# Substitutions in a minibinder against a Chloroflexota VOC domain-containing protein

The target is a VOC domain-containing protein from Chloroflexota, possibly a single domain of it.

Target sequence: MSVPIVQIAEVAVVVTDLDRSVRFYNEVLGMPIWEREKDHATVRIGNGFIGLWLPGAWKAPPGENSEAMALDGGNRQHFNFWIHKKDAEAAVENLKKHGVKYFGPRYNKKGEMHVDFIDPDGHMLEYWARESFGPPPDREA

Starting binder sequence: SSEYEEIAEEFYALLEEKFGGSEDGEYIINQGLEMLRHAWEFFFEDDEDDEDDDFDVDELKEELMEFLDALVETLQEAKEAAQ

All structures and binding outcomes here are a model's predictions, not measurements.

## Step 1: L60P, L64Q and A81I

Substituting L60P, L64Q and A81I in the starting binder, the first template, greatly reduces predicted affinity. In the template, L60 and L64 of helix 3 rest on target F103, while A81 grazes target T16 and R20. The variant cannot be placed reliably. Proline may disrupt the helix and glutamine may weaken a hydrophobic contact, but their effects are not separated.

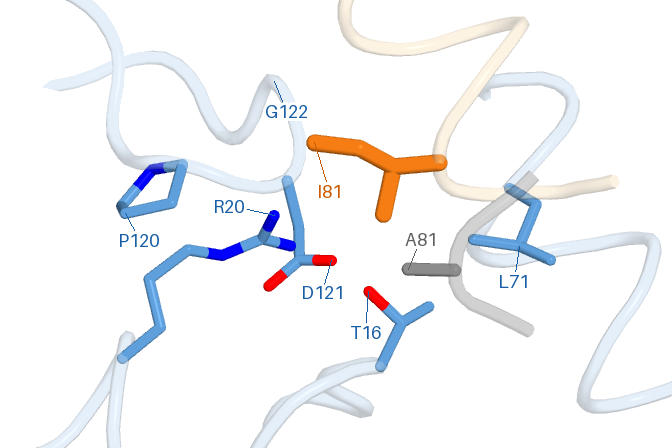
A81I near target T16, R20 and D121, with the variant laid onto the earlier pose (old side chain gray, new orange, target residues blue). Only one of the repeated predictions is pictured each time, with dashes for its possible hydrogen bonds; the discussion ignores those that don't recur across predictions.

## Step 2: A78Y

The A78Y interface is predicted to bind about as well as the template's. Binder A78, late in helix 3, touches target D121; tyrosine also reaches target T16, L71 and N75. Nearby binder residues lose contacts with target T16, I118 and P120, which may offset the gain. The template stays.

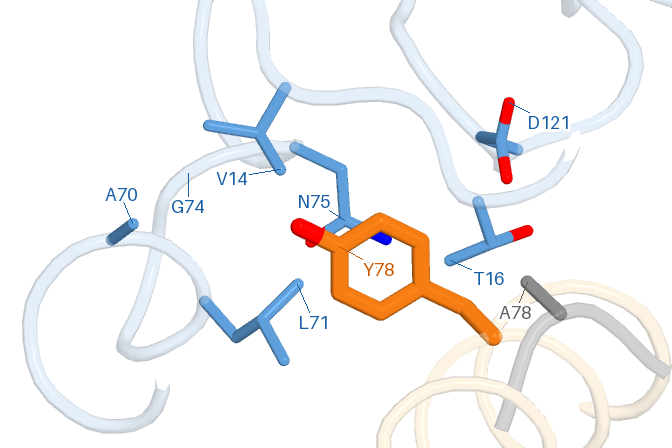
A78Y with target T16, L71, N75 and D121.

## Step 3: A70Q

For A70Q, the computed outcome is negative for binding, and the template is kept. Both side chains lie against target K101 from helix 3, so glutamine finds no new partner. Its polar amide may suit the lysine's hydrocarbon stem poorly. Binder A39 also loses contact with target F103.

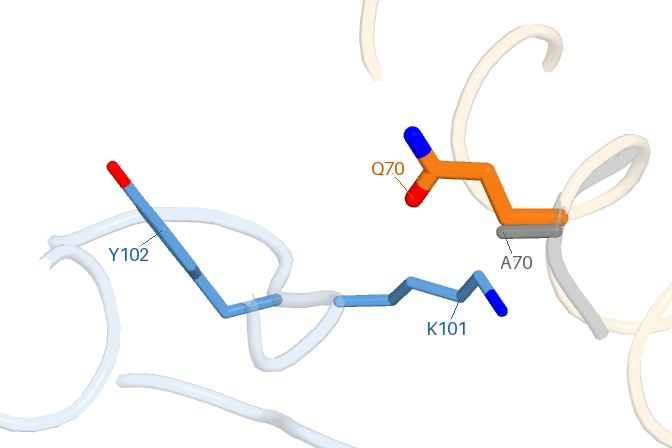
A70Q beside target K101 and Y102.

## Step 4: A39V

A39V is predicted to lower affinity and is not retained. Valine meets the same target residues as alanine, F103 and R106, so contacts alone do not explain the decline. A branched side chain may crowd this site on binder helix 2, and valine also favors helices less than alanine does.

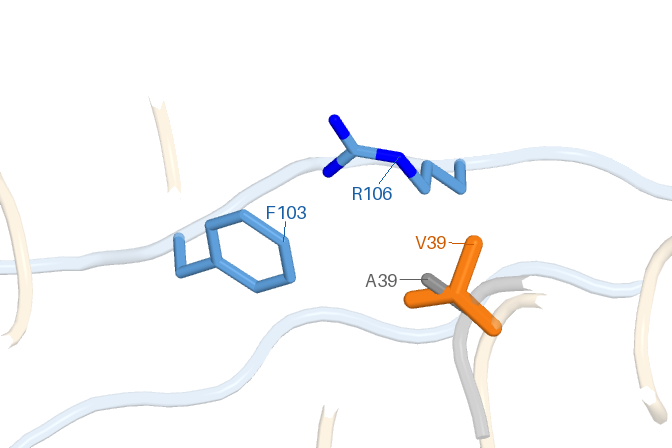
A39V with target F103 and R106.

## Step 5: F42M, F67M and K79S

With F42M, F67M and K79S, the modelled interface binds far worse, leaving the template in place. Binder F42 lies against target R106–N108 and E112–H114, F67 covers target K101–F103, F117, I118 and M124, and K79 touches target L71. No dependable pose emerges for the variant. Losing both broadly engaged rings is a plausible cause, though neither is isolated.

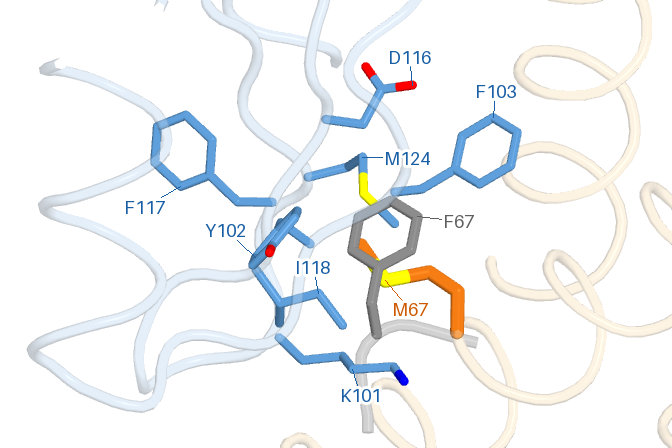
F67M with target K101, Y102, F103, F117, I118 and M124.

## Step 6: M35Q

Computed against the template, M35Q weakens binding and is dropped. From binder helix 2, glutamine contacts target F103, D116 and M124, just as methionine does. The surface is largely nonpolar, so the likely cost is burying an amide that finds no hydrogen-bond partner on the target.

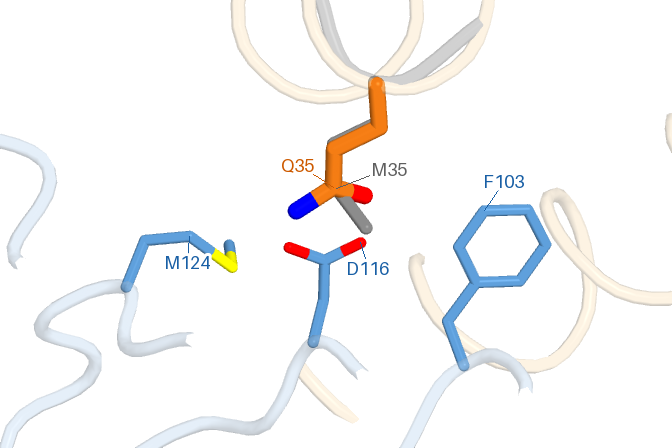
M35Q with target F103, D116 and M124, the old binder laid onto the new pose.

## Step 7: F43M

F43M produces a large gain in predicted affinity. Binder F43, in helix 2, has no persistent target contact, whereas methionine settles against target R106. A flexible chain may follow the arginine's stem where a rigid ring cannot. This variant becomes the template.

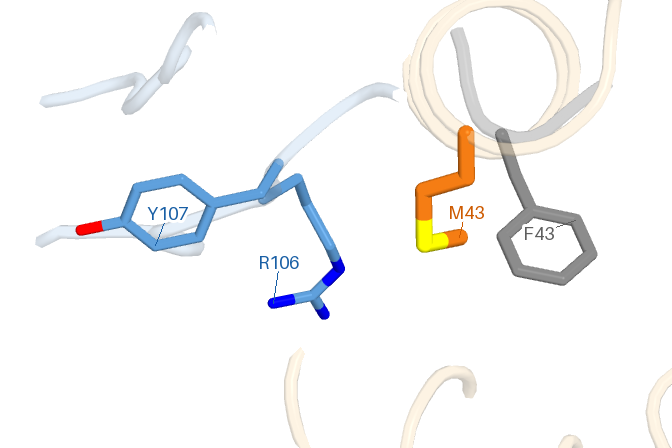
F43M beside target R106 and Y107.

## Step 8: Q31N, E63W and A78L

The interface carrying Q31N, E63W and A78L is expected to bind much worse, and the template stands. Binder positions 31 and 78 keep their partners, target M124 and D121. W63 lies on target F103 and G104, giving up glutamate's hydrogen bond to the G104 backbone and salt bridge with target R106. Binder T74 also leaves target I118 and P120. The decline cannot be assigned to one substitution.

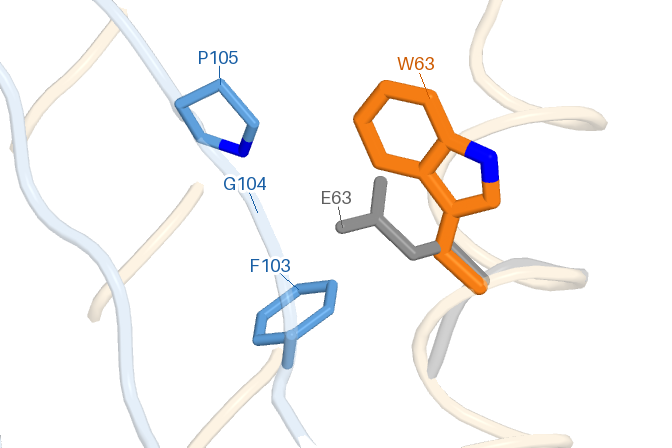
E63W with target F103, G104 and P105, the old binder laid onto the new pose.

## Step 9: D24L

The computed outcome for D24L is flat, so the template is unchanged. D24, in a binder loop, only brushes target R76, and leucine makes no lasting contact. The charge here appears to contribute little.

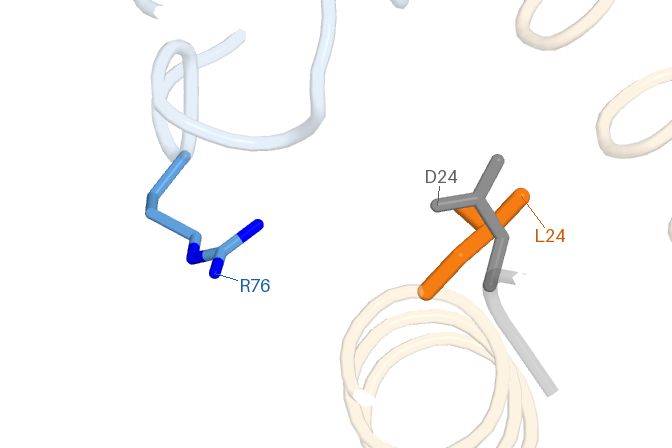
D24L near target R76.

## Step 10: M43G, F67L and L75V

Together, M43G, F67L and L75V sharply reduce predicted affinity and are discarded. Glycine removes the contact with target R106, and L67 keeps most of the ring's partners but loses target F117. Binder position 75 trades marginal contacts with target D121 and G122 for R76. Given step 7, losing M43 probably contributes, although the other substitutions may too.

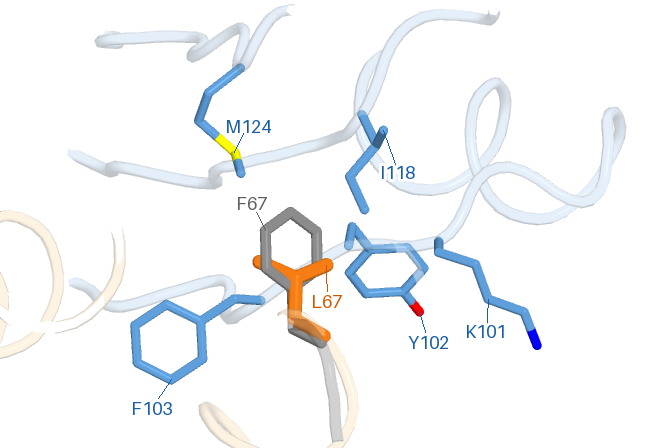
F67L with target K101, Y102, F103, I118 and M124, the old binder laid onto the new pose.

## Step 11: A70F

With A70F, predicted binding is essentially unchanged, and the template remains. The ring keeps alanine's contact with target K101 and extends to target I118. Since phenylalanine fits, the decline with glutamine in step 3 more likely reflects polarity than size.

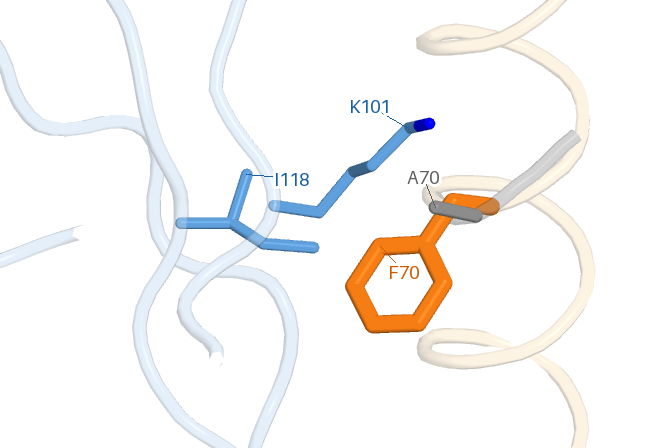
A70F with target K101 and I118.

## Step 12: F42Y

F42Y is strongly negative for computed binding and is not adopted. Tyrosine forms hydrogen bonds with target N108, H114 and the E112 backbone, but loses contact with target M113. The new bonds may not repay the cost of stripping water from the hydroxyl, or the hydroxyl may displace a closely fitted ring.

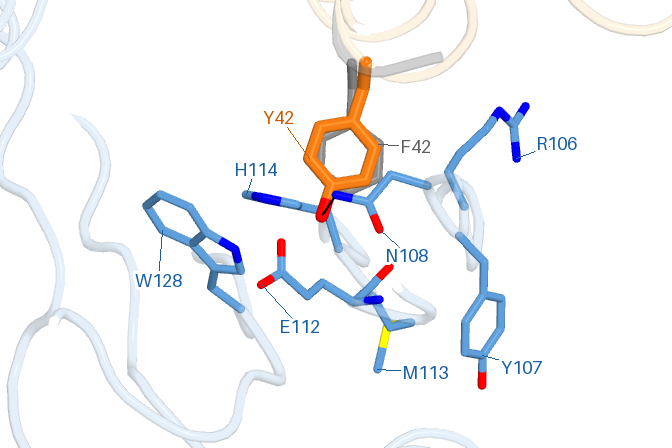
F42Y among target R106–N108, E112–H114 and W128, the old binder laid onto the new pose.

## Step 13: Y27E, F42T and E63Y

Y27E, F42T and E63Y cause a large loss of predicted affinity, and the template is kept. Binder E27 adds a salt bridge to the existing contact with target R76. T42 retains only target N108 from the ring's broad footprint, while Y63 touches target F103 without glutamate's polar bonds. The vacated site at position 42 is a likely contributor, but is not tested alone here.

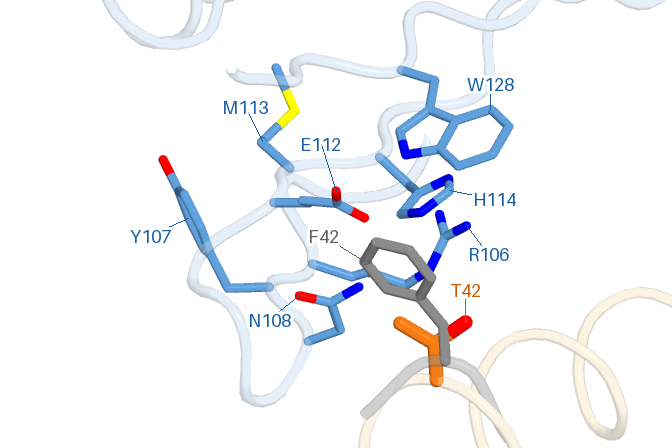
F42T among target R106–N108, E112–H114 and W128.

## Step 14: D47E, D49Q and T74Y

The interface with D47E, D49Q and T74Y is modelled to bind worse, so none is kept. In the binder loop, E47 loses a faint contact with target K109, and position 49 stays unengaged. In helix 3, Y74 keeps target I118 and P120 but loses D121. Tyrosine may be too bulky for this target loop, though the loop substitutions in the binder could share the cost.

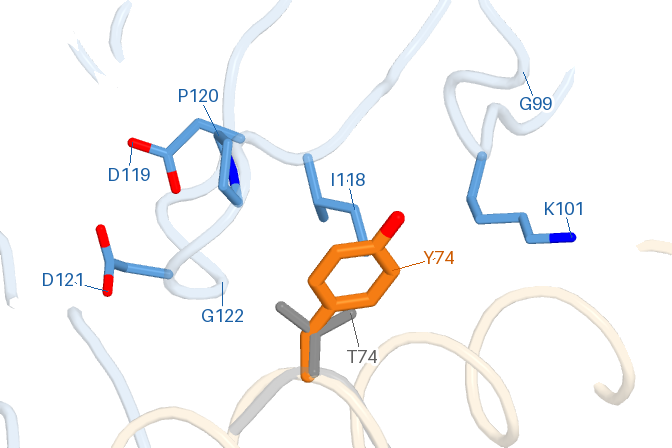
T74Y beside target K101 and I118–G122.

## Step 15: Y27F, E48Q and D49F

Computed binding is about level for Y27F, E48Q and D49F, and the template stays. Binder F27 preserves the contact with target R76 and adds G73, suggesting that the hydroxyl is dispensable. Q48 loses glutamate's contact with target K109, and position 49 again finds no steady partner.

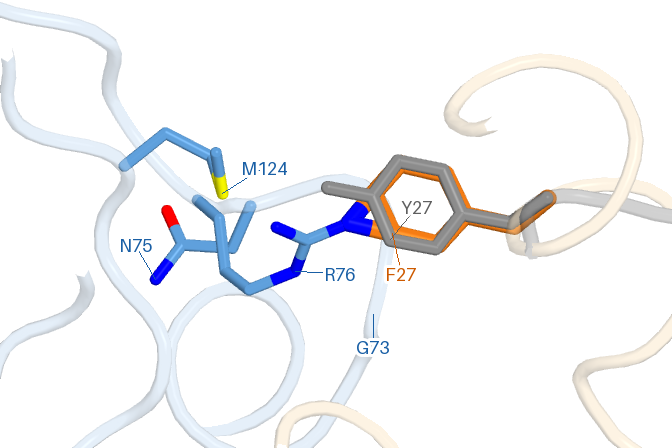
Y27F with target G73, N75 and R76.

## Step 16: E63Q, E66D and L71R

E63Q, E66D and L71R together enhance predicted affinity and form the new template. Binder L71 rests on target G122 and M124; arginine lies along target I118 and M124 and hydrogen-bonds to the backbones of target N75 and G122. Q63 keeps target F103 but loses the bonds to G104 and R106, which are therefore not essential in this setting. Position 66 has no steady contact in either design. Arginine's pairing of a nonpolar stem with a hydrogen-bonding tip could explain the gain, but it is not isolated.

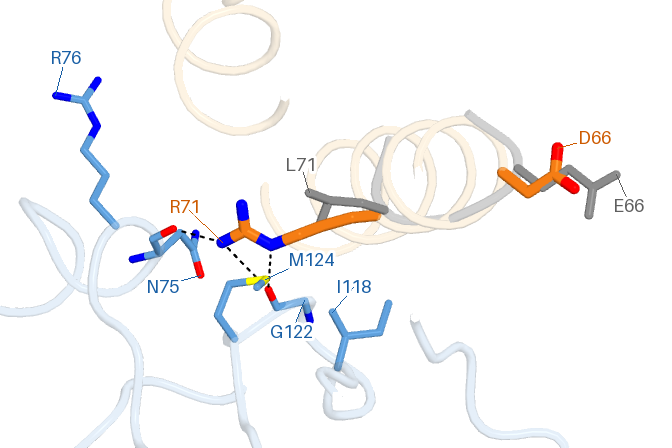
L71R and E66D, with target N75, R76, I118, G122 and M124.

## Step 17: Q31E

The Q31E interface is predicted to bind no differently, and the template is retained. Glutamine in binder helix 2 skims target M124, and glutamate skims both M124 and N75. Such slight contact probably leaves the new charge exposed to solvent.

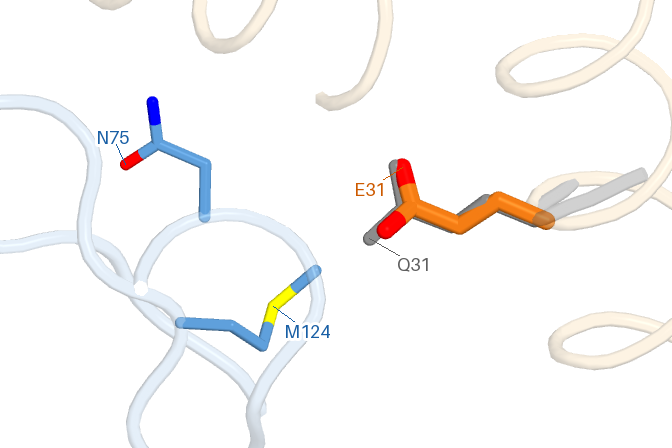
Q31E near target N75 and M124.

## Step 18: A39S

For A39S, the computed effect on binding is neutral, so alanine stays. Serine exchanges packing against target F103 and R106 for a hydrogen bond to R106. Alongside the decline with valine, this suggests that small size matters more here than hydrophobicity.

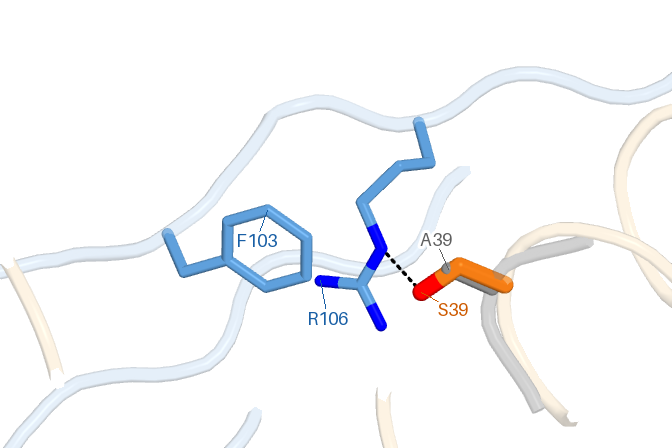
A39S with target F103 and R106.

## Step 19: A39Q, L64Y and R71F

A39Q, L64Y and R71F markedly reduce predicted affinity and are not carried forward. Binder Q39 leaves target F103 and R106 to hydrogen-bond with D116, while Y64 stays on F103. F71 keeps target I118 and M124 but cannot form arginine's bonds to the target backbone, and binder D47 loses its salt bridge with target K109. Crowding at position 39 and the lost bonds may both contribute.

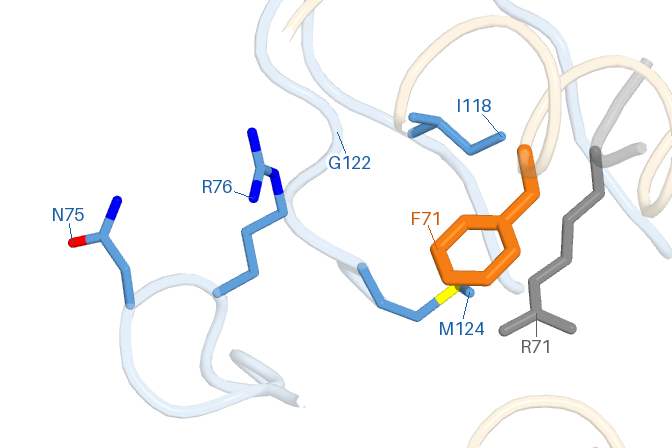
R71F with target N75, R76, I118, G122 and M124.

## The final design

The best design is the template from step 16, carrying F43M, E63Q, E66D and L71R. Its interface is modelled with confidence, and its predicted binding is far better than that of the starting binder.

Final binder sequence: SSEYEEIAEEFYALLEEKFGGSEDGEYIINQGLEMLRHAWEFMFEDDEDDEDDDFDVDELKEQLMDFLDARVETLQEAKEAAQ

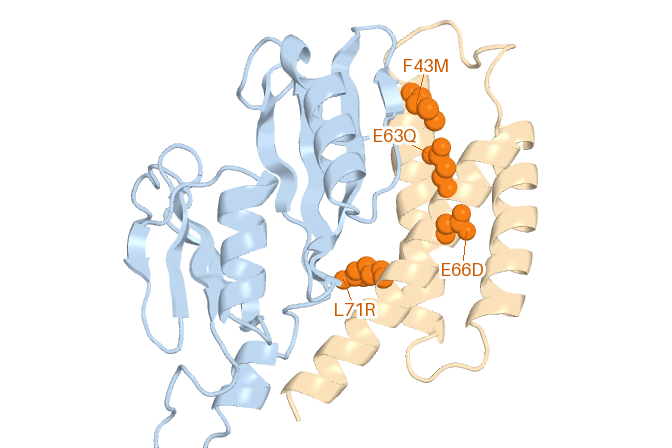
The final complex, with the target pale blue, the binder pale orange and the side chains that differ from the start as orange spheres.

## What the target wants from a binder

The predictions favor nonpolar side chains from binder helices 2 and 3 laid across the target's strands. Position 42 wants phenylalanine against target R106–N108 and E112–H114, where even tyrosine is costly. Methionine at 43, against target R106, is the clearest single improvement. Methionine is also preferred to glutamine at 35, beside target D116 and M124. Binder L60, L64 and F67 gather around target F103; replacing them fares badly, though only combinations are tested.

Position 39 favors a small residue, alanine or serine. Position 70 accepts alanine or phenylalanine against target K101. At 71, arginine reaching the backbones of target N75 and G122 is favored, with the caveat that it arrives together with Q63 and D66. Binder positions 24, 31 and 78 tolerate the single substitutions tried, without gain.

The predictions argue against proline within helix 3, branching or bulk at 39, and glutamine at 35 or 70. They also argue against adding polar bonds at the expense of close packing, since designs with a new hydrogen bond or salt bridge can still have much lower computed affinity.